# Reading a cupin-domain interface one mutation at a time

The target is the cupin type-2 domain-containing protein from Pseudomonadota.

Target sequence: MTTTKQAVPVWHRVMRGAIVTVTLSLVSVMAYAGQCPADKRVADGQGQRPGATEPKGVADTVRASTDLSKEPAAVAGRLLRLRQLDVQPGGIVPWHSHNNRPAIIYIVSGEIVEYASNCAVPIVHRAGDVTAERNGTSHWWKNEGGSPAVLLSSDLFPVEMKMDPHTM

Starting binder, the first template: GEKMSWEIAKELMDKFLNIYEKFKKNPKLSLLEEFERELKEDKKKYPIHFETVKNFVKLVEEVKDNEKKVLKLIKFFYKYMHDDLHI

Backbone model:
């Protein structure tokens, strides 16, 4: 009496080996932290509400600037700058608009949370993360962590308030 | 003490607003000349903030007799100061 084992065919054993390759795709999702998730992007004013209006525990230092009005690719009335922000634990970068001051932010160290007018959820930024800010971005930031956060901000700073006082 | 650029600009603006009140009581007062005189030490300590606020004072000088326009200019400058002025 030979009991026929219902053995898994050889092709079932080969199919089991193909499952191992799925795990590599999960690492790629973590590389996009520091951005508003695509399905959470909303119109300006439909996202996070205005937050704190006063700074707390933050230092803001211009490290370098270039007057673009003096360059061959001239942009009148603008400096290209690099600023450093040092934001202590619990520190606040207050609510402000980038409607007239585009910027690129690089996180040097630490962790900080952005609350943006065009994102439905808070955005966590960690060391190495980069984000761009432009017309339609208003936001505030808080260091919700226990360590200092260091940010570099590259911006096109408007050197003058552009307005005609007689049309006020 | 470390101060945000906005806080420094606000301090200079507070001094200018006091000068504007003096001008309302003495309309012969030059806003720009008085600003330069009263803020000599601020110019040494914060030269870029001083020039930024001085450029605003020049705009006010053009319409200084129209307080409604001056108040609108102040409101726009506070927004510029808050949103953009990180120097």
């Amino acid at each position: 009496m030979t009991t026929t084992k219902q053995a898994v065919p050889v092709w079932h054993r080969v199919m089991r080996g193909a499952i191992v390759t799925v795990t590599l795709s999960l690492v790629s999702v973590m590389a996009y932290a520091g951005q508003c998730p695509a399905d959470k992007r909303v119109a300006d004013g439909q996202g996070q509400r205005p937050g704190a209006t006063e700074p707390k525990g933050v230092a803001d230092t211009v490290r370098a600037s270039t007057d673009l009005s003096k360059e061959p690719a001239a942009v009148a009335g603008r400096l290209l700058r690099l600023r450093q922000l040092d934001v202590q634990p619990g520190g606040i970068v207050p609510w402000h608009s980038h409607n007239n001051r585009p910027a690129i932010i690089y996180i040097v160290s630490g962790e900080i949370v952005e609350y943006a007018s065009n994102c439905a959820v808070p955005i966590v930024h960690r060391a190495g993360d980069v984000t761009a800010e432009r017309n339609g971005t208003s936001h505030w930031w808080k260091n919700e962590g226990g360590s200092p956060a260091v940010l570099l901000s590259s911006d096109l700073f408007p050197v003058e308030m552009k307005m005609d006082p007689h049309t006020m | 003490g470390e101060k945000m650029s906005w806080e420094i600009a606000k301090e200079l603006m507070d001094k200018f607003l006091n000068i504007y009140e003096k001008f309302k009581k003495n309309p012969k007062l030059s806003l720009l000349e008085e600003f330069e005189r009263e803020l000599k030490e601020d110019k040494k300590k914060y030269p870029i903030h001083f020039e930024t606020v001085k450029n605003f004072v020049k705009l006010v000088e053009e319409v200084k007799d129209n307080e409604k326009k001056v108040l609108k200019l102040i409101k726009f400058f506070y927004k510029y100061m808050h949103d953009d002025l990180h120097i």

Every structure here was computed, and every reported effect rests on an interface score from a structure prediction model, not on a measurement.

## The binder's third helix and its C-terminal end

The first design carried p.Glu62Met, in the binder's third helix, and it was inferior by the score. In the template, Glu62 lay against the target's Pro165 and hydrogen-bonded to the target's His166. Methionine could still offer a greasy surface to the proline, but it has no acidic group to offer the histidine, which probably mattered. The model did not place this variant reliably, so its new contacts are unknown. The template stayed as it was.

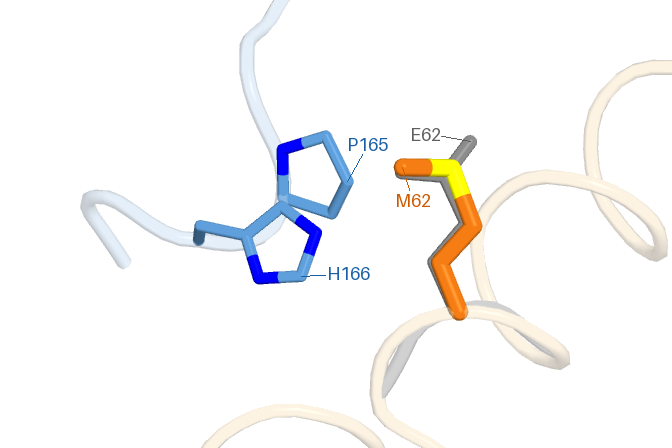
Close-up of p.Glu62Met laid onto the template's pose, with the old side chain in gray, the new one in orange and the target's Pro165 and His166 in blue. The close-ups each come from a single predicted structure, whose polar contacts are dashed; the text goes by what most predictions agree on, which may be fewer bonds.

Next came p.Tyr80Phe, in the fourth helix, a mutation that removes only a hydroxyl. By the score it was level with the template, which was kept. Tyr80 had hydrogen-bonded through its side chain to the backbone of the target's Pro158 while resting on Pro158, Glu160 and Met161. Phenylalanine lost that bond and the contact with Glu160, but kept the other two. Elsewhere, the binder's Ile48 reached Phe157 and its Ile87 gained contacts with Arg83 and Val93, which may have offset the loss.

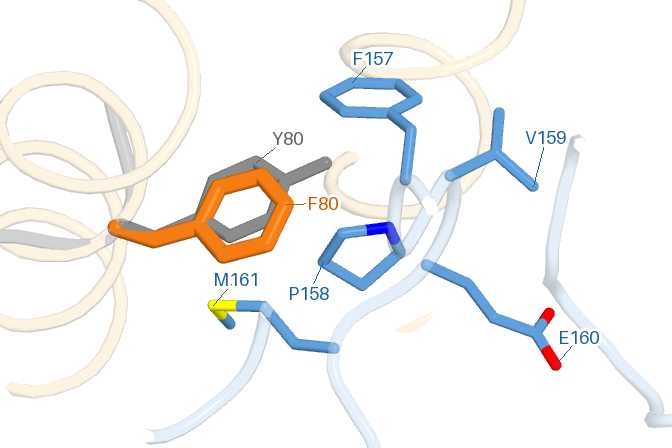
Close-up of p.Tyr80Phe beside the target's Phe157, Pro158, Val159, Glu160 and Met161.

The third design tested p.His86Phe, in the loop that ends the binder. It too scored about the same as the template, and was not carried forward. His86 had touched the target's Arg83, bonded to Asp60 through its side chain and bonded to Arg81 through its backbone. With phenylalanine, the predicted pose was too uncertain to say which of these survived, so the contacts do not explain the tie.

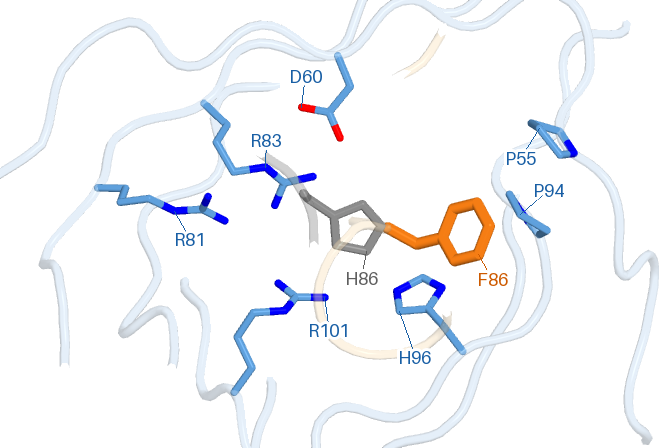
Close-up of p.His86Phe laid onto the template's pose, near the target's Pro55, Asp60, Arg81, Arg83, Pro94, His96 and Arg101.

## Lys69 and His86

With p.Lys69Phe, the mutation fell near the start of the fourth helix, and the change is expected to hurt. The lysine side chain had hydrogen-bonded to the backbone of the target's His166. Phenylalanine cannot form such a bond, and that is the likeliest reason for the lower score. No trustworthy pose emerged to show what the ring did instead. The template was unchanged.

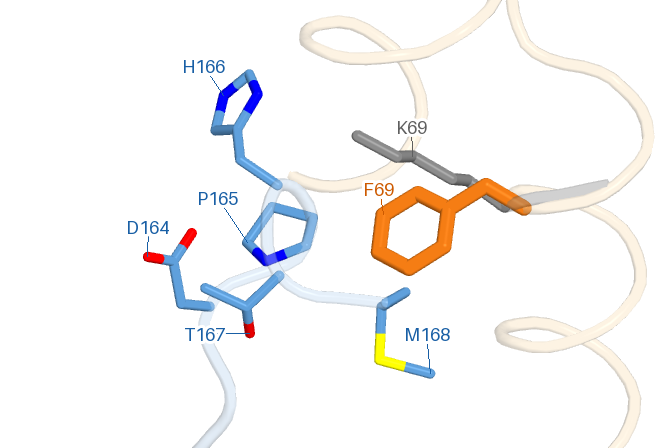
Close-up of p.Lys69Phe laid onto the template's pose, near the target's Asp164, Pro165, His166, Thr167 and Met168.

Position 86 was then given a charge, as p.His86Lys. This design was inferior by the score, and the template remained in place. The histidine it replaced had sat against Arg83 and bonded to the backbone-facing neighborhood of Arg81 and to Asp60. A full positive charge so close to two arginines may have been unwelcome, though the new side chain's position was not predicted with any confidence.

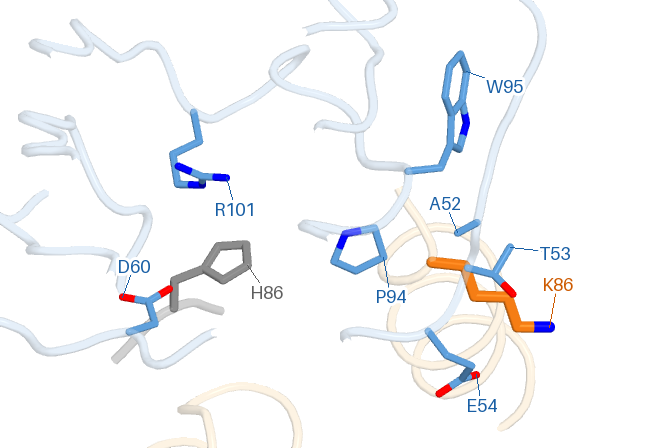
Close-up of p.His86Lys laid onto the template's pose, near the target's Ala52, Thr53, Glu54, Asp60, Pro94, Trp95 and Arg101.

## The greasy face opposite Met161 to Met168

The design with p.Phe77Tyr added one hydroxyl to a fourth-helix ring, and it is expected to hurt. Phe77 had rested on the target's Met161, a purely nonpolar contact. A polar group there probably had little to gain, but the pose was unreliable and this remains a guess. The template was retained.

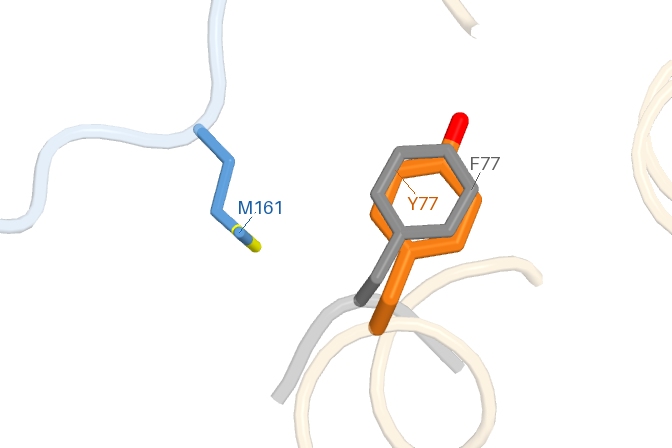
Close-up of p.Phe77Tyr laid onto the template's pose, beside the target's Met161.

In the third helix, p.Phe56His touched the same methionine from another side chain. Inferior by the score, it left the template standing. Phe56 had also lain on Met161; histidine keeps an aromatic ring but makes it more polar, a plausible handicap against a nonpolar partner. Its actual contacts could not be read from the prediction.

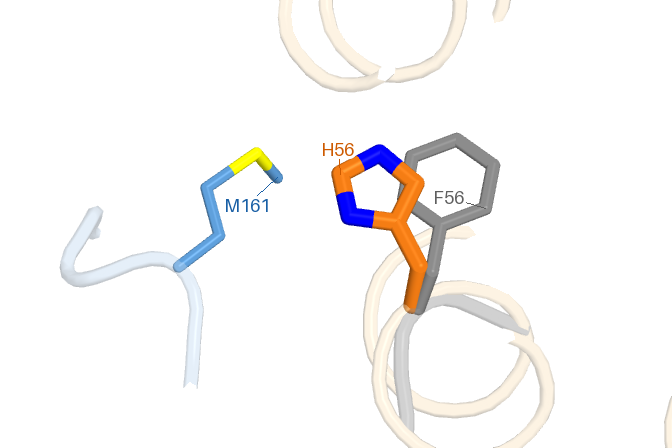
Close-up of p.Phe56His laid onto the template's pose, beside the target's Met161.

One mutation, p.Val63Arg, put a long, charged side chain on the third helix where a small, nonpolar one had been. It, too, is expected to hurt, and it was dropped. Val63 had nestled against the target's Pro165 and His166. Arginine's bulk and charge were probably hard to fit in that space, although the model settled on no clear arrangement.

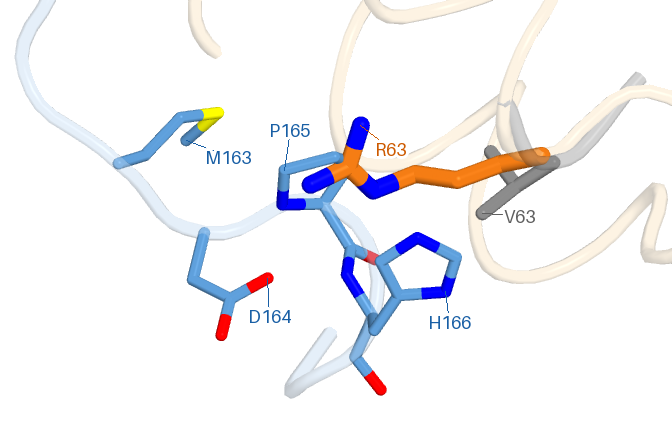
Close-up of p.Val63Arg laid onto the template's pose, near the target's Met163, Asp164, Pro165 and His166.

For p.Leu73Glu, in the fourth helix, the score was again inferior, and the template held. Leu73 had contacted the target's Met163, Pro165 and Met168, all nonpolar. A negative charge would find no obvious partner among those three, which likely explains the result. Where the glutamate went was not confidently predicted.

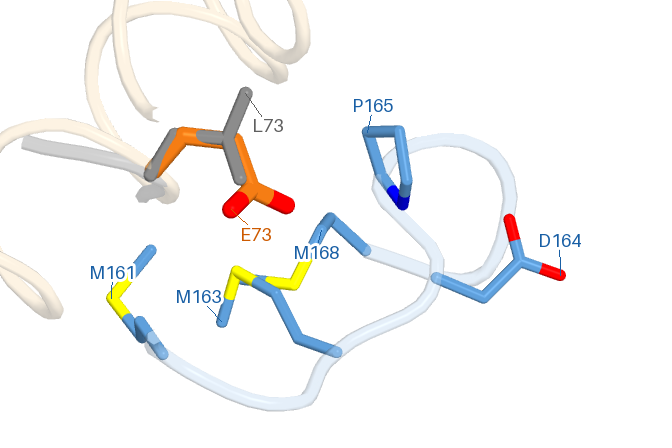
Close-up of p.Leu73Glu laid onto the template's pose, near the target's Met161, Met163, Asp164, Pro165 and Met168.

Lys69 was revisited with p.Lys69Leu, a flexible nonpolar side chain in place of an aromatic one. This design was inferior by the score as well, so the lysine stayed. Leucine, like phenylalanine, cannot replace the side-chain bond to the backbone of His166. That shared loss fits both results, even though neither variant had a dependable pose.

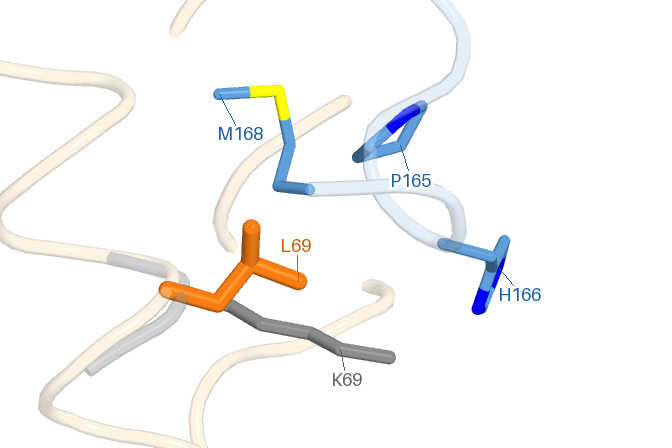
Close-up of p.Lys69Leu laid onto the template's pose, near the target's Pro165, His166 and Met168.

## The target's Arg101, and Glu62 again

At the end of the fourth helix, p.Asp84Asn swapped a charged side chain for a neutral one of similar size. It was far superior by the score and became the new template. Asp84 had formed a salt bridge with the target's Arg101, and that was lost. The backbone hydrogen bond to Arg101 persisted, as did the contacts with Arg101 and Pro158, and Asn84 also touched Phe157. Elsewhere, the binder's Ile48 met Val62 and Phe157, and its Glu51 met Val159. Perhaps a charge was costly beside Phe157 and Pro158; the contacts alone do not prove it.

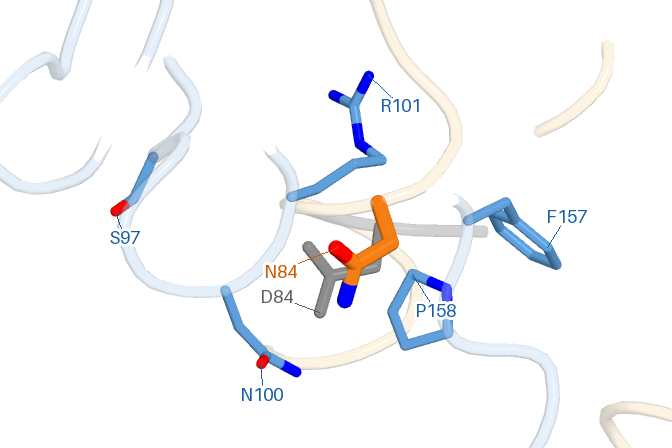
Close-up of p.Asp84Asn beside the target's Ser97, Asn100, Arg101, Phe157 and Pro158.

On that new template, p.Glu62Lys reversed the charge at a position already seen. It was far inferior by the score, and glutamate was kept. Both side chains lay against Pro165, so that contact cannot account for the drop. Glu51 lost Val159, and Ile87's backbone bond moved from Arg83 to His98. Losing the negative charge near His166 is a reason that would fit both methionine and lysine here.

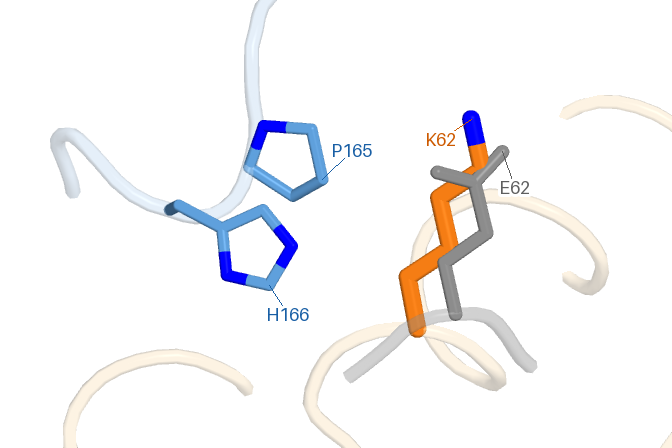
Close-up of p.Glu62Lys beside the target's Pro165 and His166.

## The N-terminal loop and the binder's far end

In the loop before the first helix, p.Met4Asp replaced a nonpolar side chain with an acidic one. The design was far superior by the score and was carried forward as the template. Met4 had touched the target's Pro55 and Val58, and Asp4 touched both too. What was new was backbone pairing: Asp4 with Val58, and Lys3 with Asp60, while Gly1's backbone bonded to Thr61. Glu7 also met Pro55. A small, polar residue may simply have suited this loop better, letting it lie along the target's strand. The contacts of Asn84 with Phe157 and of Ile87 with Arg83 were lost.

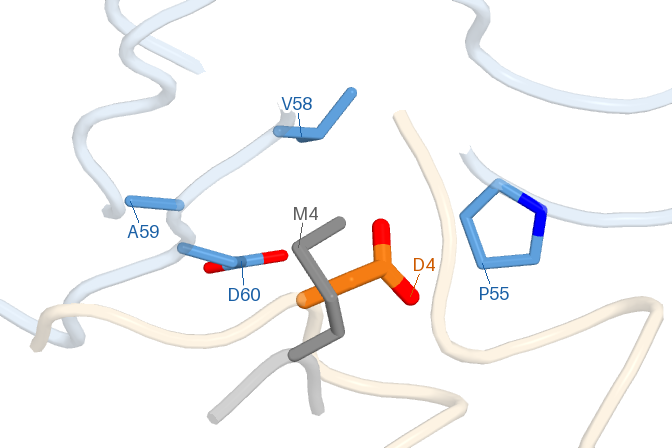
Close-up of p.Met4Asp beside the target's Pro55, Val58, Ala59 and Asp60.

Against this template, p.Tyr80Phe was tried again, and this time it was inferior by the score. Tyr80's side chain now bonded to the backbone of Pro158, Glu160 and Met161, so its hydroxyl probably had more to lose than before. Phenylalanine still lay against all three residues, but without those bonds. Lys3 also lost its pairing with Asp60, Asp4 its contact with Val58, and Glu51 its contact with Val159. Tyrosine was kept.

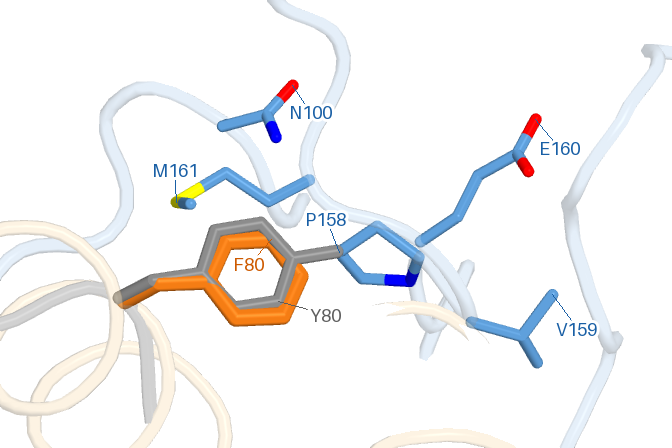
Close-up of p.Tyr80Phe beside the target's Asn100, Pro158, Val159, Glu160 and Met161.

The last design repeated p.His86Phe, and it was far inferior by the score, leaving the template intact. His86 now bonded through its backbone to Arg83 and Arg101 and rested on Pro94 and His96. Phenylalanine kept all of that and added Pro55, so its own contacts do not explain the fall. Across the interface, however, Gly1 and Lys3 lost their backbone bonds to Thr61 and Asp60, and Asp4 lost Pro55. A disturbed N-terminal loop may be part of the answer.

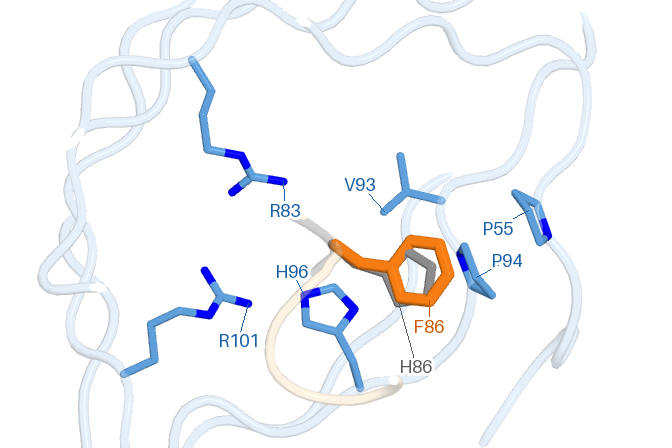
Close-up of p.His86Phe beside the target's Pro55, Arg83, Val93, Pro94, His96 and Arg101.

The best design overall was therefore the starting binder with p.Met4Asp/p.Asp84Asn, far superior to the start by the score.

Final binder sequence: GEKDSWEIAKELMDKFLNIYEKFKKNPKLSLLEEFERELKEDKKKYPIHFETVKNFVKLVEEVKDNEKKVLKLIKFFYKYMHDNLHI

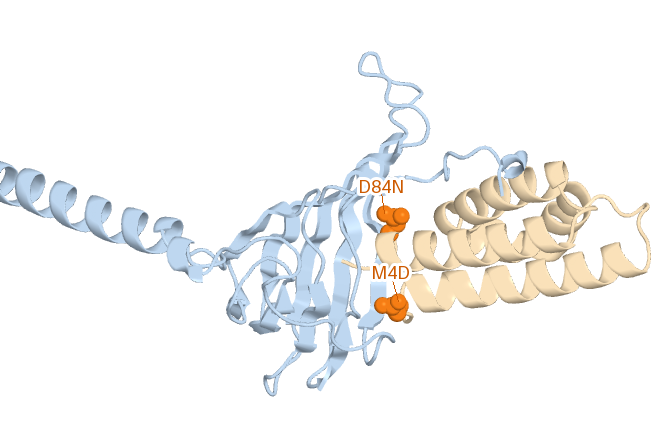
The whole final complex, with the target in pale blue, the binder in pale orange and the side chains that differ from the start as orange spheres.

## What this target wants from a binder

The predictions favor a nonpolar face on the third and fourth helices. Phe56 and Phe77 served Met161, Val63 served Pro165 and His166, and Leu73 served Met163, Pro165 and Met168. Each was tested with only one replacement, always more polar or charged, and each replacement is expected to hurt.

Polar side chains were favored at particular points around that face. Position 62 wanted an acid near His166, since both methionine and lysine scored worse. Position 69 wanted a lysine able to bond to the backbone of His166, since neither phenylalanine nor leucine sufficed.

At position 84, neutral asparagine was favored over aspartate, despite the lost salt bridge with Arg101. A visible salt bridge is thus no guarantee of a better score. At position 4, aspartate was favored over methionine, alongside new backbone pairing with the target's strand from Val58 to Thr61.

Two positions depended on context. Phenylalanine matched Tyr80 and His86 in the starting binder, yet fell behind both once positions 4 and 84 had changed, so the safer choice is to keep the tyrosine hydroxyl and the histidine. Lysine at position 86 is best avoided as well. A mutation that looks neutral in one template deserves another test after the interface around it has shifted.